Varying a minibinder against a bacterial EVE domain-containing protein

The surface this binder covers is a helical stretch with neighbouring strand and loop residues, where nonpolar side chains lie among charged ones. It belongs to a bacterial EVE domain-containing protein.

Target sequence: MSHWIKIDIKENWRTGLKHSPPLAAVSEKDRPLYLAARPGDILWFYAIRPVRGVVGFAKIAKKYKDEKKLIFIPELRTRKVLFPLRFRLEDIHAGDSKTWTDNHINIGDFKLDWTVNFQPLLDDHSKKLIKRSEKQFDMDFLTLKEYMNSAA

Starting sequence of the 76-residue minibinder: EEPPEFKSQEQVMLFVKIYGKLFDELLKQSGDPKLVYAVLAAYFQKAFKEGTFSEDIDFEELLEELKEEVKRRMAQ

In silico complex, binder last:
């Protein structure tokens, strides 16, 4: 089981998480890493300014490609599918989007390359996120860790 | 379609950085992200098989080579 982080604007996170079924998506630029991600992996939700933090996570239930349906605000504006590489999400743990500016996990100490919008997390970083998320997403650490490990 | 066969997390992070910069430049040239992906996938598949992907890559020389490949494919 691998952990991934996706960097996106608050509005794209809100739109994807409210979709039925909930989803996240990446562009063709991210395709090599998208191909490496597997069902059962963990996706961490990073929202950029003004939030500047991790607002949630989910399990990747399925990968699929959609080159027809416009979902995200930039896609609706341009009338082009910009994020055709999609993840159906399950077991979503995120706070209310209205609270994200005040309720997120700071990861400035990770020193990630912020120009890379979808990337795997180092093992040490995923462990830190698990520990920090117990306090932020109203789940105890043991239950959260057990749940994430069951995807084998 | 198969994912790249990375040998370490360091190689993943190097790949992401270099691939992303190449992608952005070739997208400026072509305007076609599927074409850019096809060109880059072909190059990196070969580079991984031959073991030639390293920190020692001359980025500007590689970028010019890939720009010519994009130009050739756009002309087809």
């Amino acid at each position: 089981m691998s952990h991934w982080i996706k960097i996106d604007i608050k509005e794209n996170w809100r739109t994807g998480l409210k979709h039925s079924p909930p989803l996240a998506a990446v562009s063709e630029k991210d395709r090599p890493l998208y191909l490496a991600a597997r069902p059962g992996d963990i996706l961490w939700f990073y929202a950029i300014r003004p939030v500047r933090g991790v607002v949630g996570f989910a399990k990747i239930a399925k990968k699929y490609k959609d080159e027809k349906k416009l979902i995200f605000i930039p896609e609706l504006r341009t009338r082009k599918v910009l994020f055709p590489l999609r993840f159906r999400l399950e077991d979503i743990h995120a706070g209310d989007s209205k609270t994200w500016t005040d309720n997120h996990i700071n990861i400035g100490d990770f020193k990630l390359d912020w120009t890379v919008n979808f990337q795997p997390l180092l093992d040490d970083h995923s462990k830190k996120l698990i520990k920090r998320s117990e306090k932020q997403f109203d789940m105890d650490f043991l239950t959260l860790k057990e749940y994430m490990n069951s995807a084998a | 379609e198969e994912p790249p066969e990375f040998k370490s997390q360091e190689q993943v992070m190097l790949f992401v950085k270099i691939y992303g910069k190449l992608f952005d430049e070739l997208l400026k040239q072509s305007g076609d992200p599927k074409l850019v992906y096809a060109v880059l996938a072909a190059y990196f598949q070969k580079a991984f098989k031959e073991g030639t992907f390293s920190e020692d890559i001359d980025f500007e020389e590689l970028l010019e080579e890939l720009k010519e490949e994009v130009k050739r494919r756009m002309a087809q």

All structures and changes in binding described here are computed, and none is confirmed by measurement. Each variant is made from, and compared with, the best design so far, called the reference. Mutations are always in the binder.

What does Met13→Ile + Val16→Ile do? Both sit in helix 1, where Met13 grazes target Gln119 and Val16 rests against target Leu33 and Val116.

Prediction: The modelled interface improves, and this variant becomes the reference. Ile16 keeps both partners, while Ile13 has no lasting contact. The extra carbon at 16 may fill the nonpolar patch better, though neither mutation is tested alone.

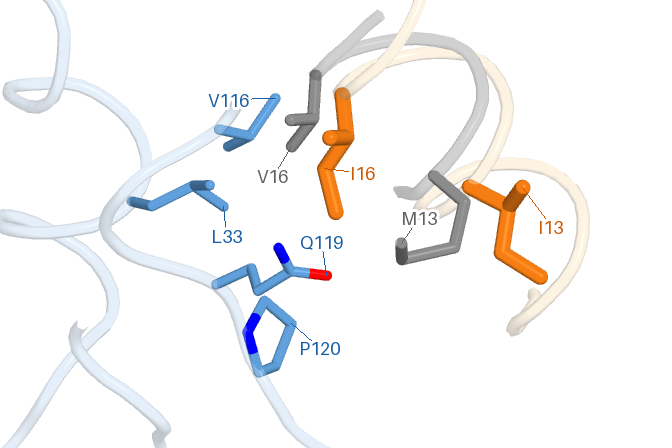
Val16→Ile + Met13→Ile, with old side chains gray, new ones orange, and target Leu33, Val116, Gln119 and Pro120 blue. Here and below, any dashes link polar atoms that lie close in one sampled model; the description keeps to bonds found in a majority of the models.

How about Ala75→Lys, at a helix 3 position with no stable target contact?

Prediction: Computed affinity is about the same, and the reference stays. Lysine finds no partner either, which probably explains why its charge matters little.

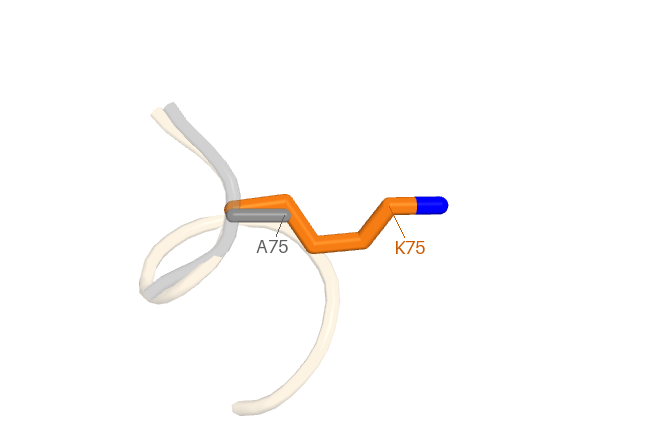
Ala75→Lys, with no target residue near enough to draw.

What follows from Ile13→Met + Lys21→Arg + Gln29→Ile + Gln45→Arg? None of these residues, in helices 1 and 2, steadily touches the target.

Prediction: The variant comes out ahead, and all four mutations carry forward. The restored Met13 reaches target Leu122, while the others stay off the interface. That nonpolar contact may help, but its share cannot be separated.

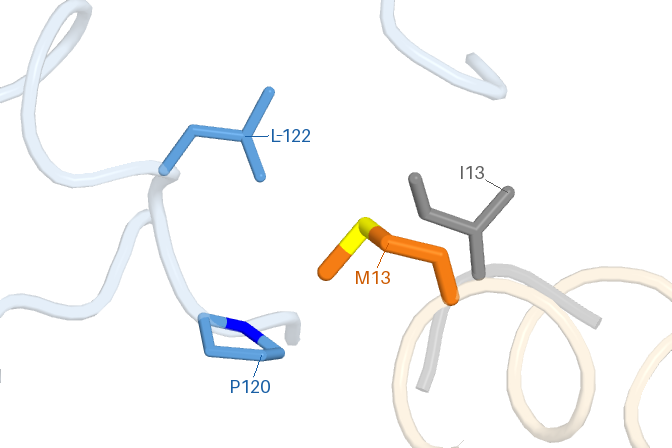
Ile13→Met beside target Pro120 and Leu122.

In the opening loop, Glu1 forms a salt bridge with target Arg31 and touches target Leu35, while Pro3 meets target Leu35 and Ala36. Gln9 in helix 1 contacts target Leu122, and Lys34 in helix 2 touches target Glu28 and pairs with target Glu67. What happens with Glu1→Tyr + Pro3→Leu + Gln9→Leu + Lys34→Tyr?

Prediction: Modelled affinity falls sharply, and the binder cannot be placed reliably. Neutral tyrosines cannot form the two salt bridges, a plausible part of the cost.

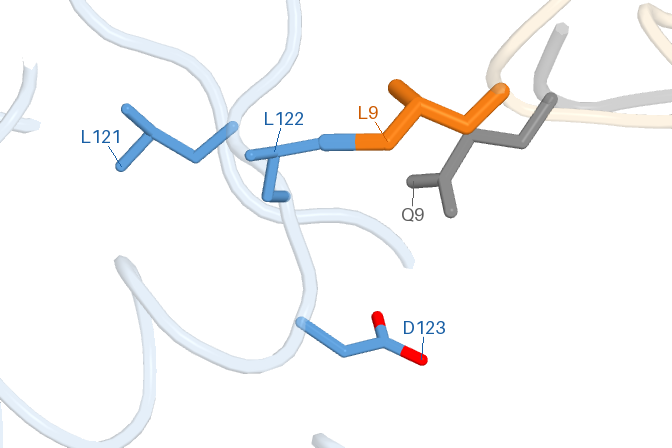
Gln9→Leu beside target Leu121, Leu122 and Asp123.

And Lys34→Tyr + Tyr37→Gln? Lys34 meets target Glu28 and Glu67, and Tyr37, a turn further along, lies against target Arg31 and Pro32.

Prediction: The modelled interface deteriorates greatly. Tyr34 retains only target Glu28, Gln37 retains only target Arg31, and binder Tyr19 loses its hydrogen bond to the backbone of target Lys29. Losing a charge pair and a ring against proline may both contribute.

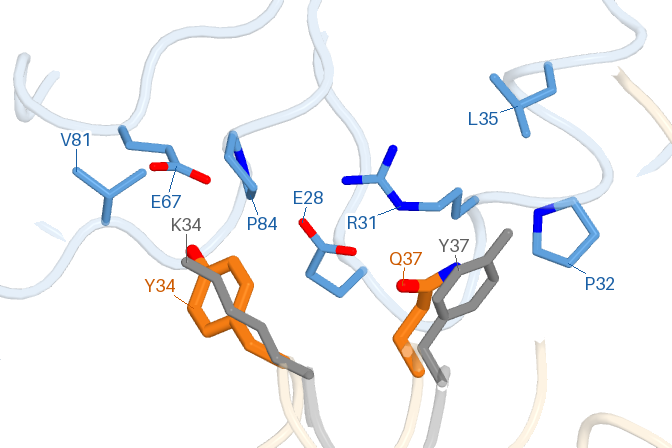
Tyr37→Gln + Lys34→Tyr near target Glu28, Arg31, Pro32 and Glu67.

Loop residue Phe6 leans on target Leu33, and Gln9 on target Leu122. Where does Phe6→Tyr + Gln9→Ile land?

Prediction: It comes out far behind. Tyr6 only skims target Pro32, Leu33 and Ala36. Ile9 still touches target Leu122, but binder Met13 no longer does. The added hydroxyl may suit the nonpolar patch poorly, although either mutation could be responsible.

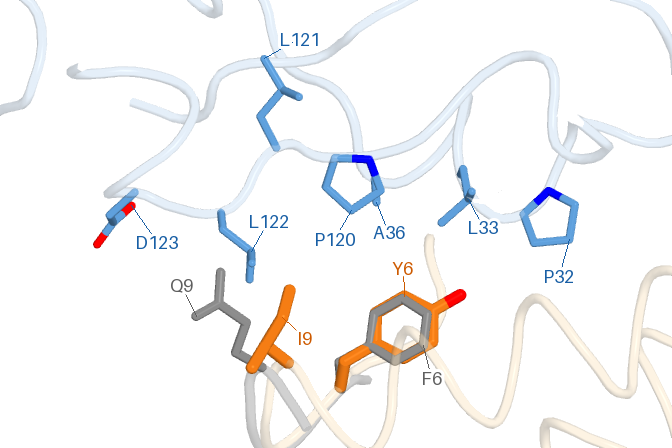
Gln9→Ile + Phe6→Tyr near target Pro32, Leu33, Ala36 and Leu122.

What of Ile16→Met, where isoleucine sits among target Leu33, Val116 and Pro120?

Prediction: Expected affinity rises, and Met16 joins the reference. It contacts target Pro32, Leu33 and Val116. Binder Gln9 gains a hydrogen bond to the backbone of target Pro120 and binder Val12 reaches target Leu33, though binder Met13 leaves target Leu122. A flexible, unbranched side chain may let the helix settle more snugly.

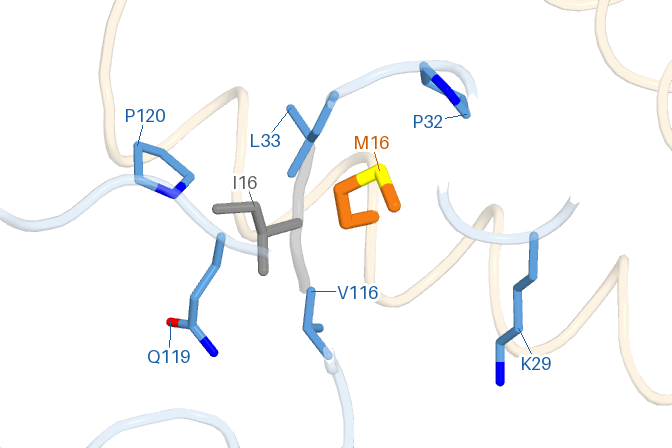
Ile16→Met among target Pro32, Leu33, Val116 and Pro120.

Glu2 in the loop brushes target Leu35, and Phe15 in helix 1 covers target Pro32. How does Glu2→Leu + Phe15→Trp fare?

Prediction: It falls far behind, with no dependable bound arrangement. Tryptophan may be too bulky here, but there are no contacts to confirm that.

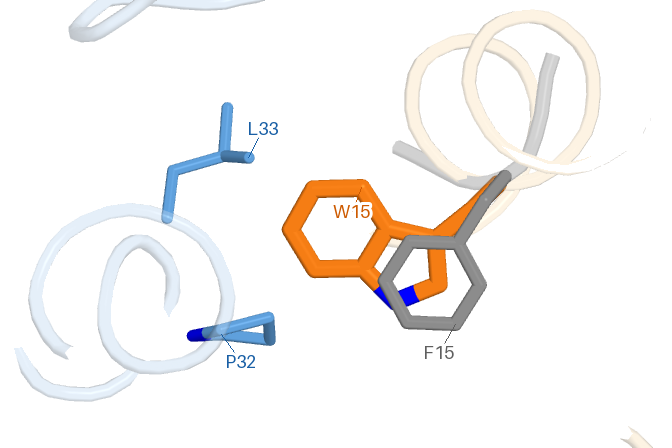
Phe15→Trp overlaid on the reference pose, with target Pro32 and Leu33.

What would you expect from Phe23→Val? This helix 1 ring lies along target Glu28 and Lys29.

Prediction: Computed affinity drops steeply, and no convincing complex forms. Charged side chains have nonpolar stems, and valine is probably too short to cover them as the ring does.

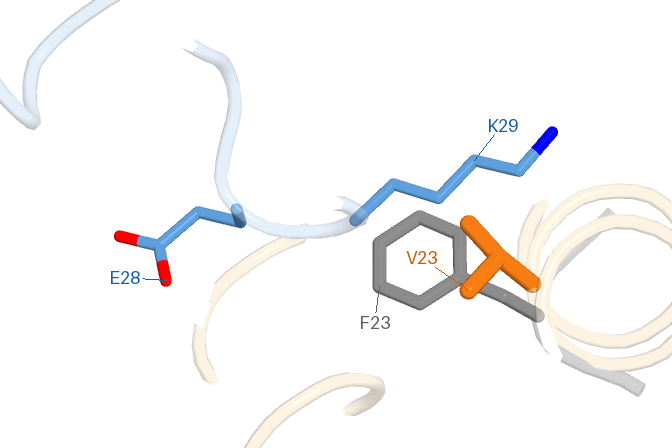
Phe23→Val overlaid on the reference pose, with target Glu28 and Lys29.

Loop residue Pro4 touches target Pro32, while Gln9 touches target Pro120 and Leu122 and hydrogen-bonds to the former's backbone. What does Pro4→Leu + Gln9→Lys bring?

Prediction: The modelled interface improves, and both mutations are kept. Leu4 has no steady partner. Lys9 lies against target Leu121 and Leu122, hydrogen-bonds to the Leu121 backbone and forms a salt bridge with target Asp123. Its reach and positive charge are the likelier explanation, though it is not tested alone.

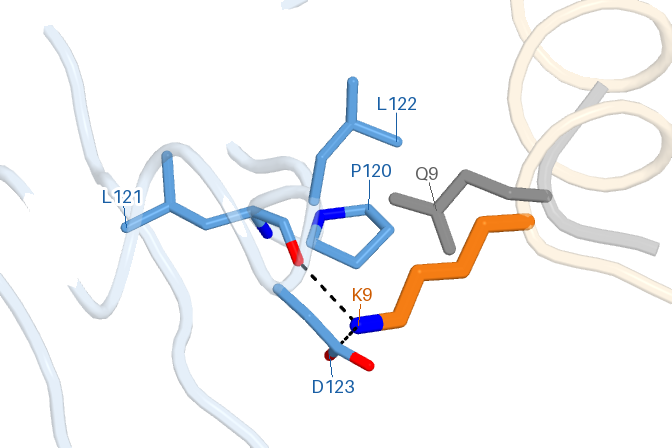
Gln9→Lys beside target Pro120, Leu121, Leu122 and Asp123.

Asp24 in helix 1 makes a salt bridge with target Lys29. What is the effect of Asp24→Leu?

Prediction: Expected affinity falls. Leucine hardly reaches the lysine and apparently offers too little to replace the charge attraction.

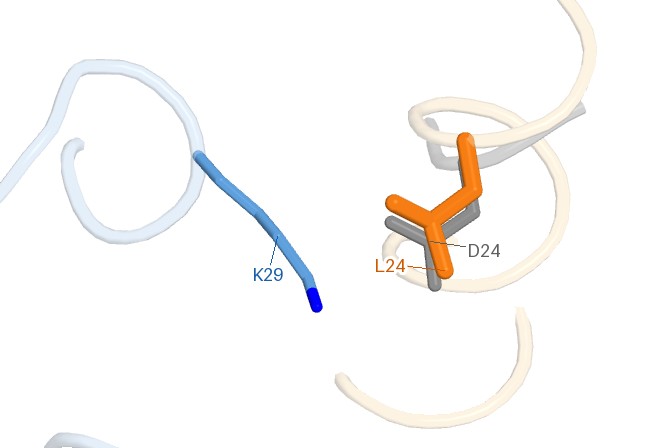
Asp24→Leu beside target Lys29.

How does Phe6→Ala compare, given that the ring rests on target Leu33?

Prediction: This variant comes out behind. Ala6 loses touch with the target, and although binder Met16 picks up target Pro32, that seems not to make up for the missing ring.

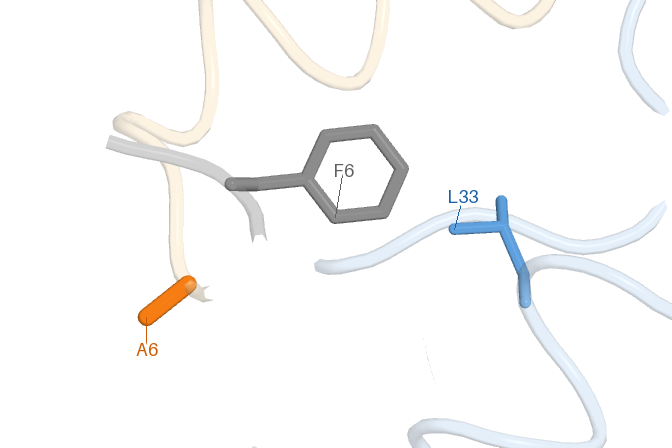
Phe6→Ala beside target Leu33.

What about Glu2→Asp + Lys9→Arg + Phe15→Leu + Tyr37→Trp? Glu2 grazes target Leu35, Lys9 engages target Leu121, Leu122 and Asp123, and both rings meet target Pro32, with Tyr37 also on target Arg31.

Prediction: The modelled interface deteriorates badly. Asp2 still grazes target Leu35 and Trp37 adds it as a partner, but Arg9 and Leu15 hold no stable contacts. Binder Pro3 loses target Ala36, and binder Tyr19 its hydrogen bond. These losses probably outweigh the gain, so even chemically similar replacements can be costly together.

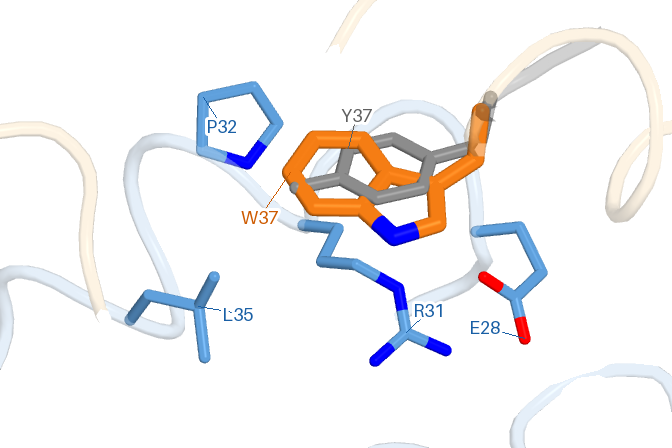
Tyr37→Trp near target Glu28, Arg31, Pro32 and Leu35.

Glu1 meets target Arg31 and Leu35, Glu2 skims that leucine, Phe23 covers target Glu28 and Lys29, and Tyr37 covers target Arg31 and Pro32. What comes of Glu1→Arg + Glu2→His + Phe23→Tyr + Tyr37→Ala?

Prediction: Modelled affinity plunges, leaving the binder's placement uncertain. Arg1 may repel target Arg31 and alanine removes a ring, but the causes cannot be untangled.

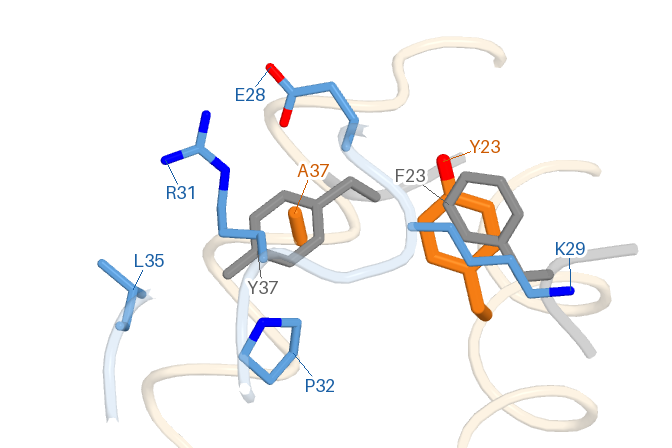
Tyr37→Ala + Phe23→Tyr near target Glu28, Lys29, Arg31 and Pro32.

Tyr19 in helix 1 touches target Lys29 and Pro32 and hydrogen-bonds to that lysine's backbone. With Phe23 next to it on target Glu28 and Lys29, what does Tyr19→Ile + Phe23→Tyr do?

Prediction: The pair comes out far behind, without a trustworthy bound structure. Isoleucine has no hydroxyl for the hydrogen bond, and a new hydroxyl at 23 may be hard to accommodate.

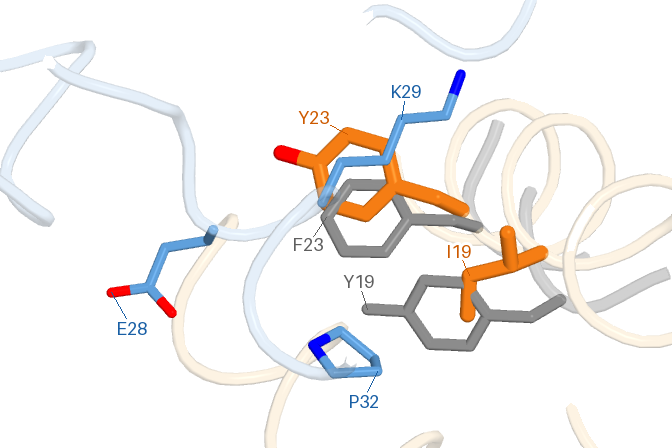
Tyr19→Ile + Phe23→Tyr overlaid on the reference pose, with target Glu28, Lys29 and Pro32.

Where would you place Glu1→Ser + Lys17→Met + Gly20→Ser + Phe23→Leu? Glu1 contacts target Arg31 and Leu35. In helix 1, Lys17 brushes target Asp113, Gly20 brushes target Lys29, and Phe23 lies on target Glu28 and Lys29.

Prediction: Computed affinity falls a long way, and no reliable placement emerges. A lost salt bridge, a lost ring or crowding at 20 could each contribute.

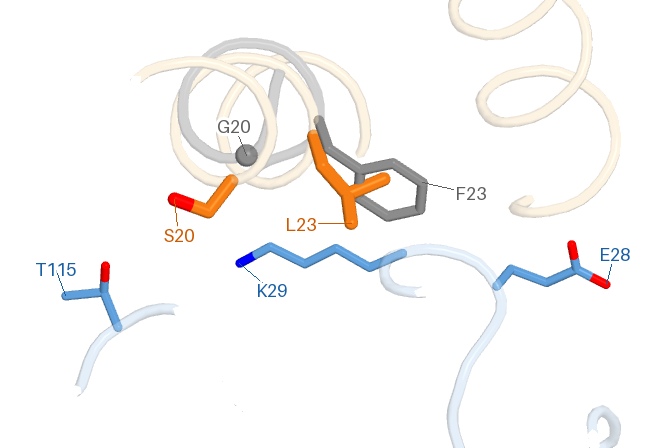
Phe23→Leu + Gly20→Ser overlaid on the reference pose, with target Glu28, Lys29 and Thr115.

Val12 in helix 1 sits against target Leu33 and Pro120, and Phe15 against target Pro32. How does Val12→Tyr + Phe15→Leu turn out?

Prediction: The modelled interface deteriorates severely. Tyr12 keeps both partners and hydrogen-bonds to the backbone of target Leu33, and binder Met16 gains target Pro32. However, Leu15 disengages and binder Phe6 loses target Leu33. Tyrosine may displace Phe6, while leucine seems too short at 15.

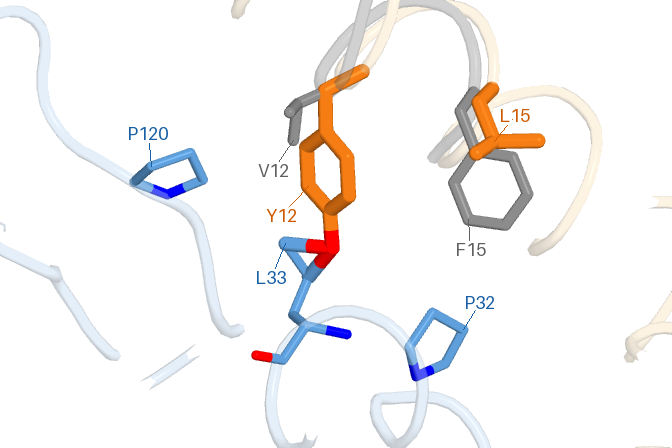
Val12→Tyr + Phe15→Leu near target Pro32, Leu33 and Pro120.

What happens with Met16→Tyr, where methionine contacts target Leu33 and Val116?

Prediction: Expected affinity falls. Yet tyrosine keeps both contacts, adds target Pro32 and hydrogen-bonds to the backbones of target Lys29 and Asp30. The contacts do not explain the result; perhaps the rigid ring fits only with strain.

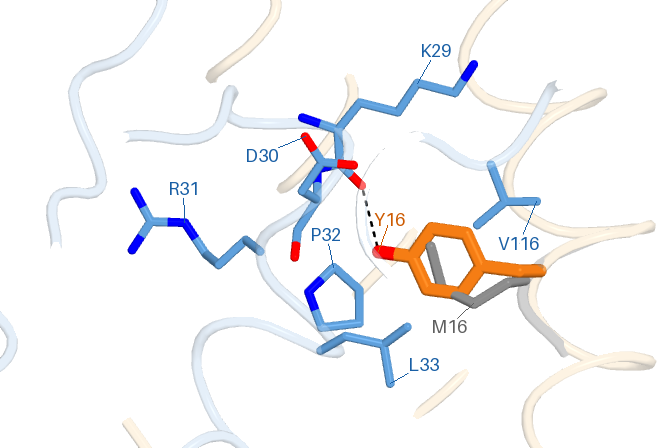
Met16→Tyr among target Lys29, Asp30, Pro32, Leu33 and Val116.

How about Tyr37→Ile, where tyrosine lies against target Arg31 and Pro32?

Prediction: It comes out far behind, with no well-defined complex. Being nonpolar is apparently not enough here, since a short, branched side chain lacks the ring's reach and flat face.

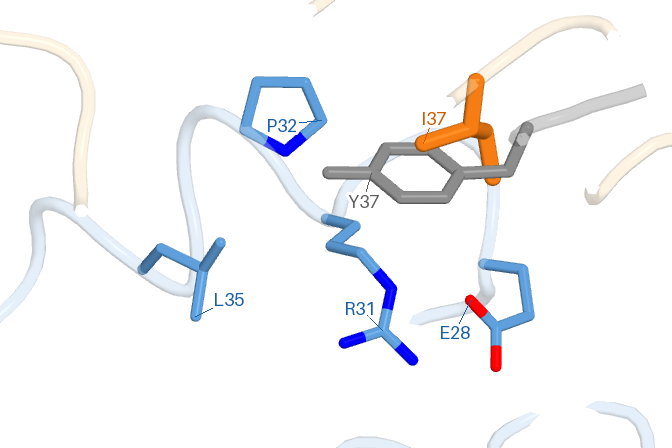
Tyr37→Ile near target Glu28, Arg31, Pro32 and Leu35.

The best design overall carries Pro4→Leu + Gln9→Lys + Val16→Met + Lys21→Arg + Gln29→Ile + Gln45→Arg. It comes out far ahead of the start in the prediction, and its interface is modelled with confidence.

Final sequence: EEPLEFKSKEQVMLFMKIYGRLFDELLKISGDPKLVYAVLAAYFRKAFKEGTFSEDIDFEELLEELKEEVKRRMAQ

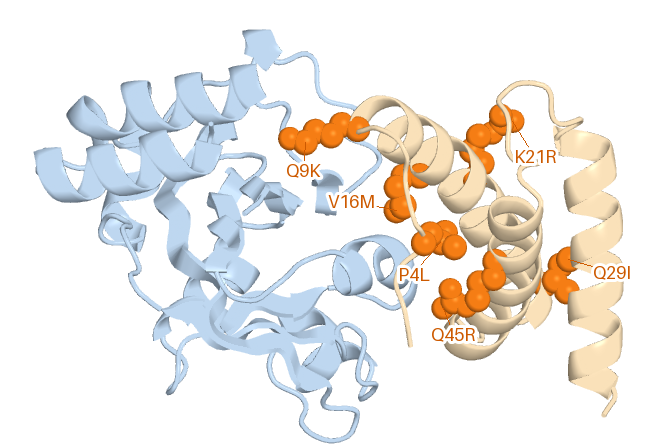
The final complex, with the target pale blue, the binder pale orange and side chains that differ from the start as orange spheres.

What, then, does this target want from a binder? The predictions favor aromatic rings over the target stretch from Glu28 to Leu33. Single mutations make the strongest case for binder Phe23 and Tyr37 and also support Phe6, while the evidence for Phe15 and Tyr19 comes only from combined changes. Against target Leu33 and Val116, they prefer flexible methionine at binder position 16 to isoleucine or tyrosine, with Val12 and Met13 adding nonpolar contact nearby.

Around this core, the predictions favor complementary charges: binder Asp24 for target Lys29 and, less certainly, binder Lys9, Glu1 and Lys34 for target Asp123, Arg31 and Glu67, respectively. They argue against trading the rings for smaller side chains, replacing salt bridges with nonpolar contacts, and adding bulk in the core merely for extra hydrogen bonds.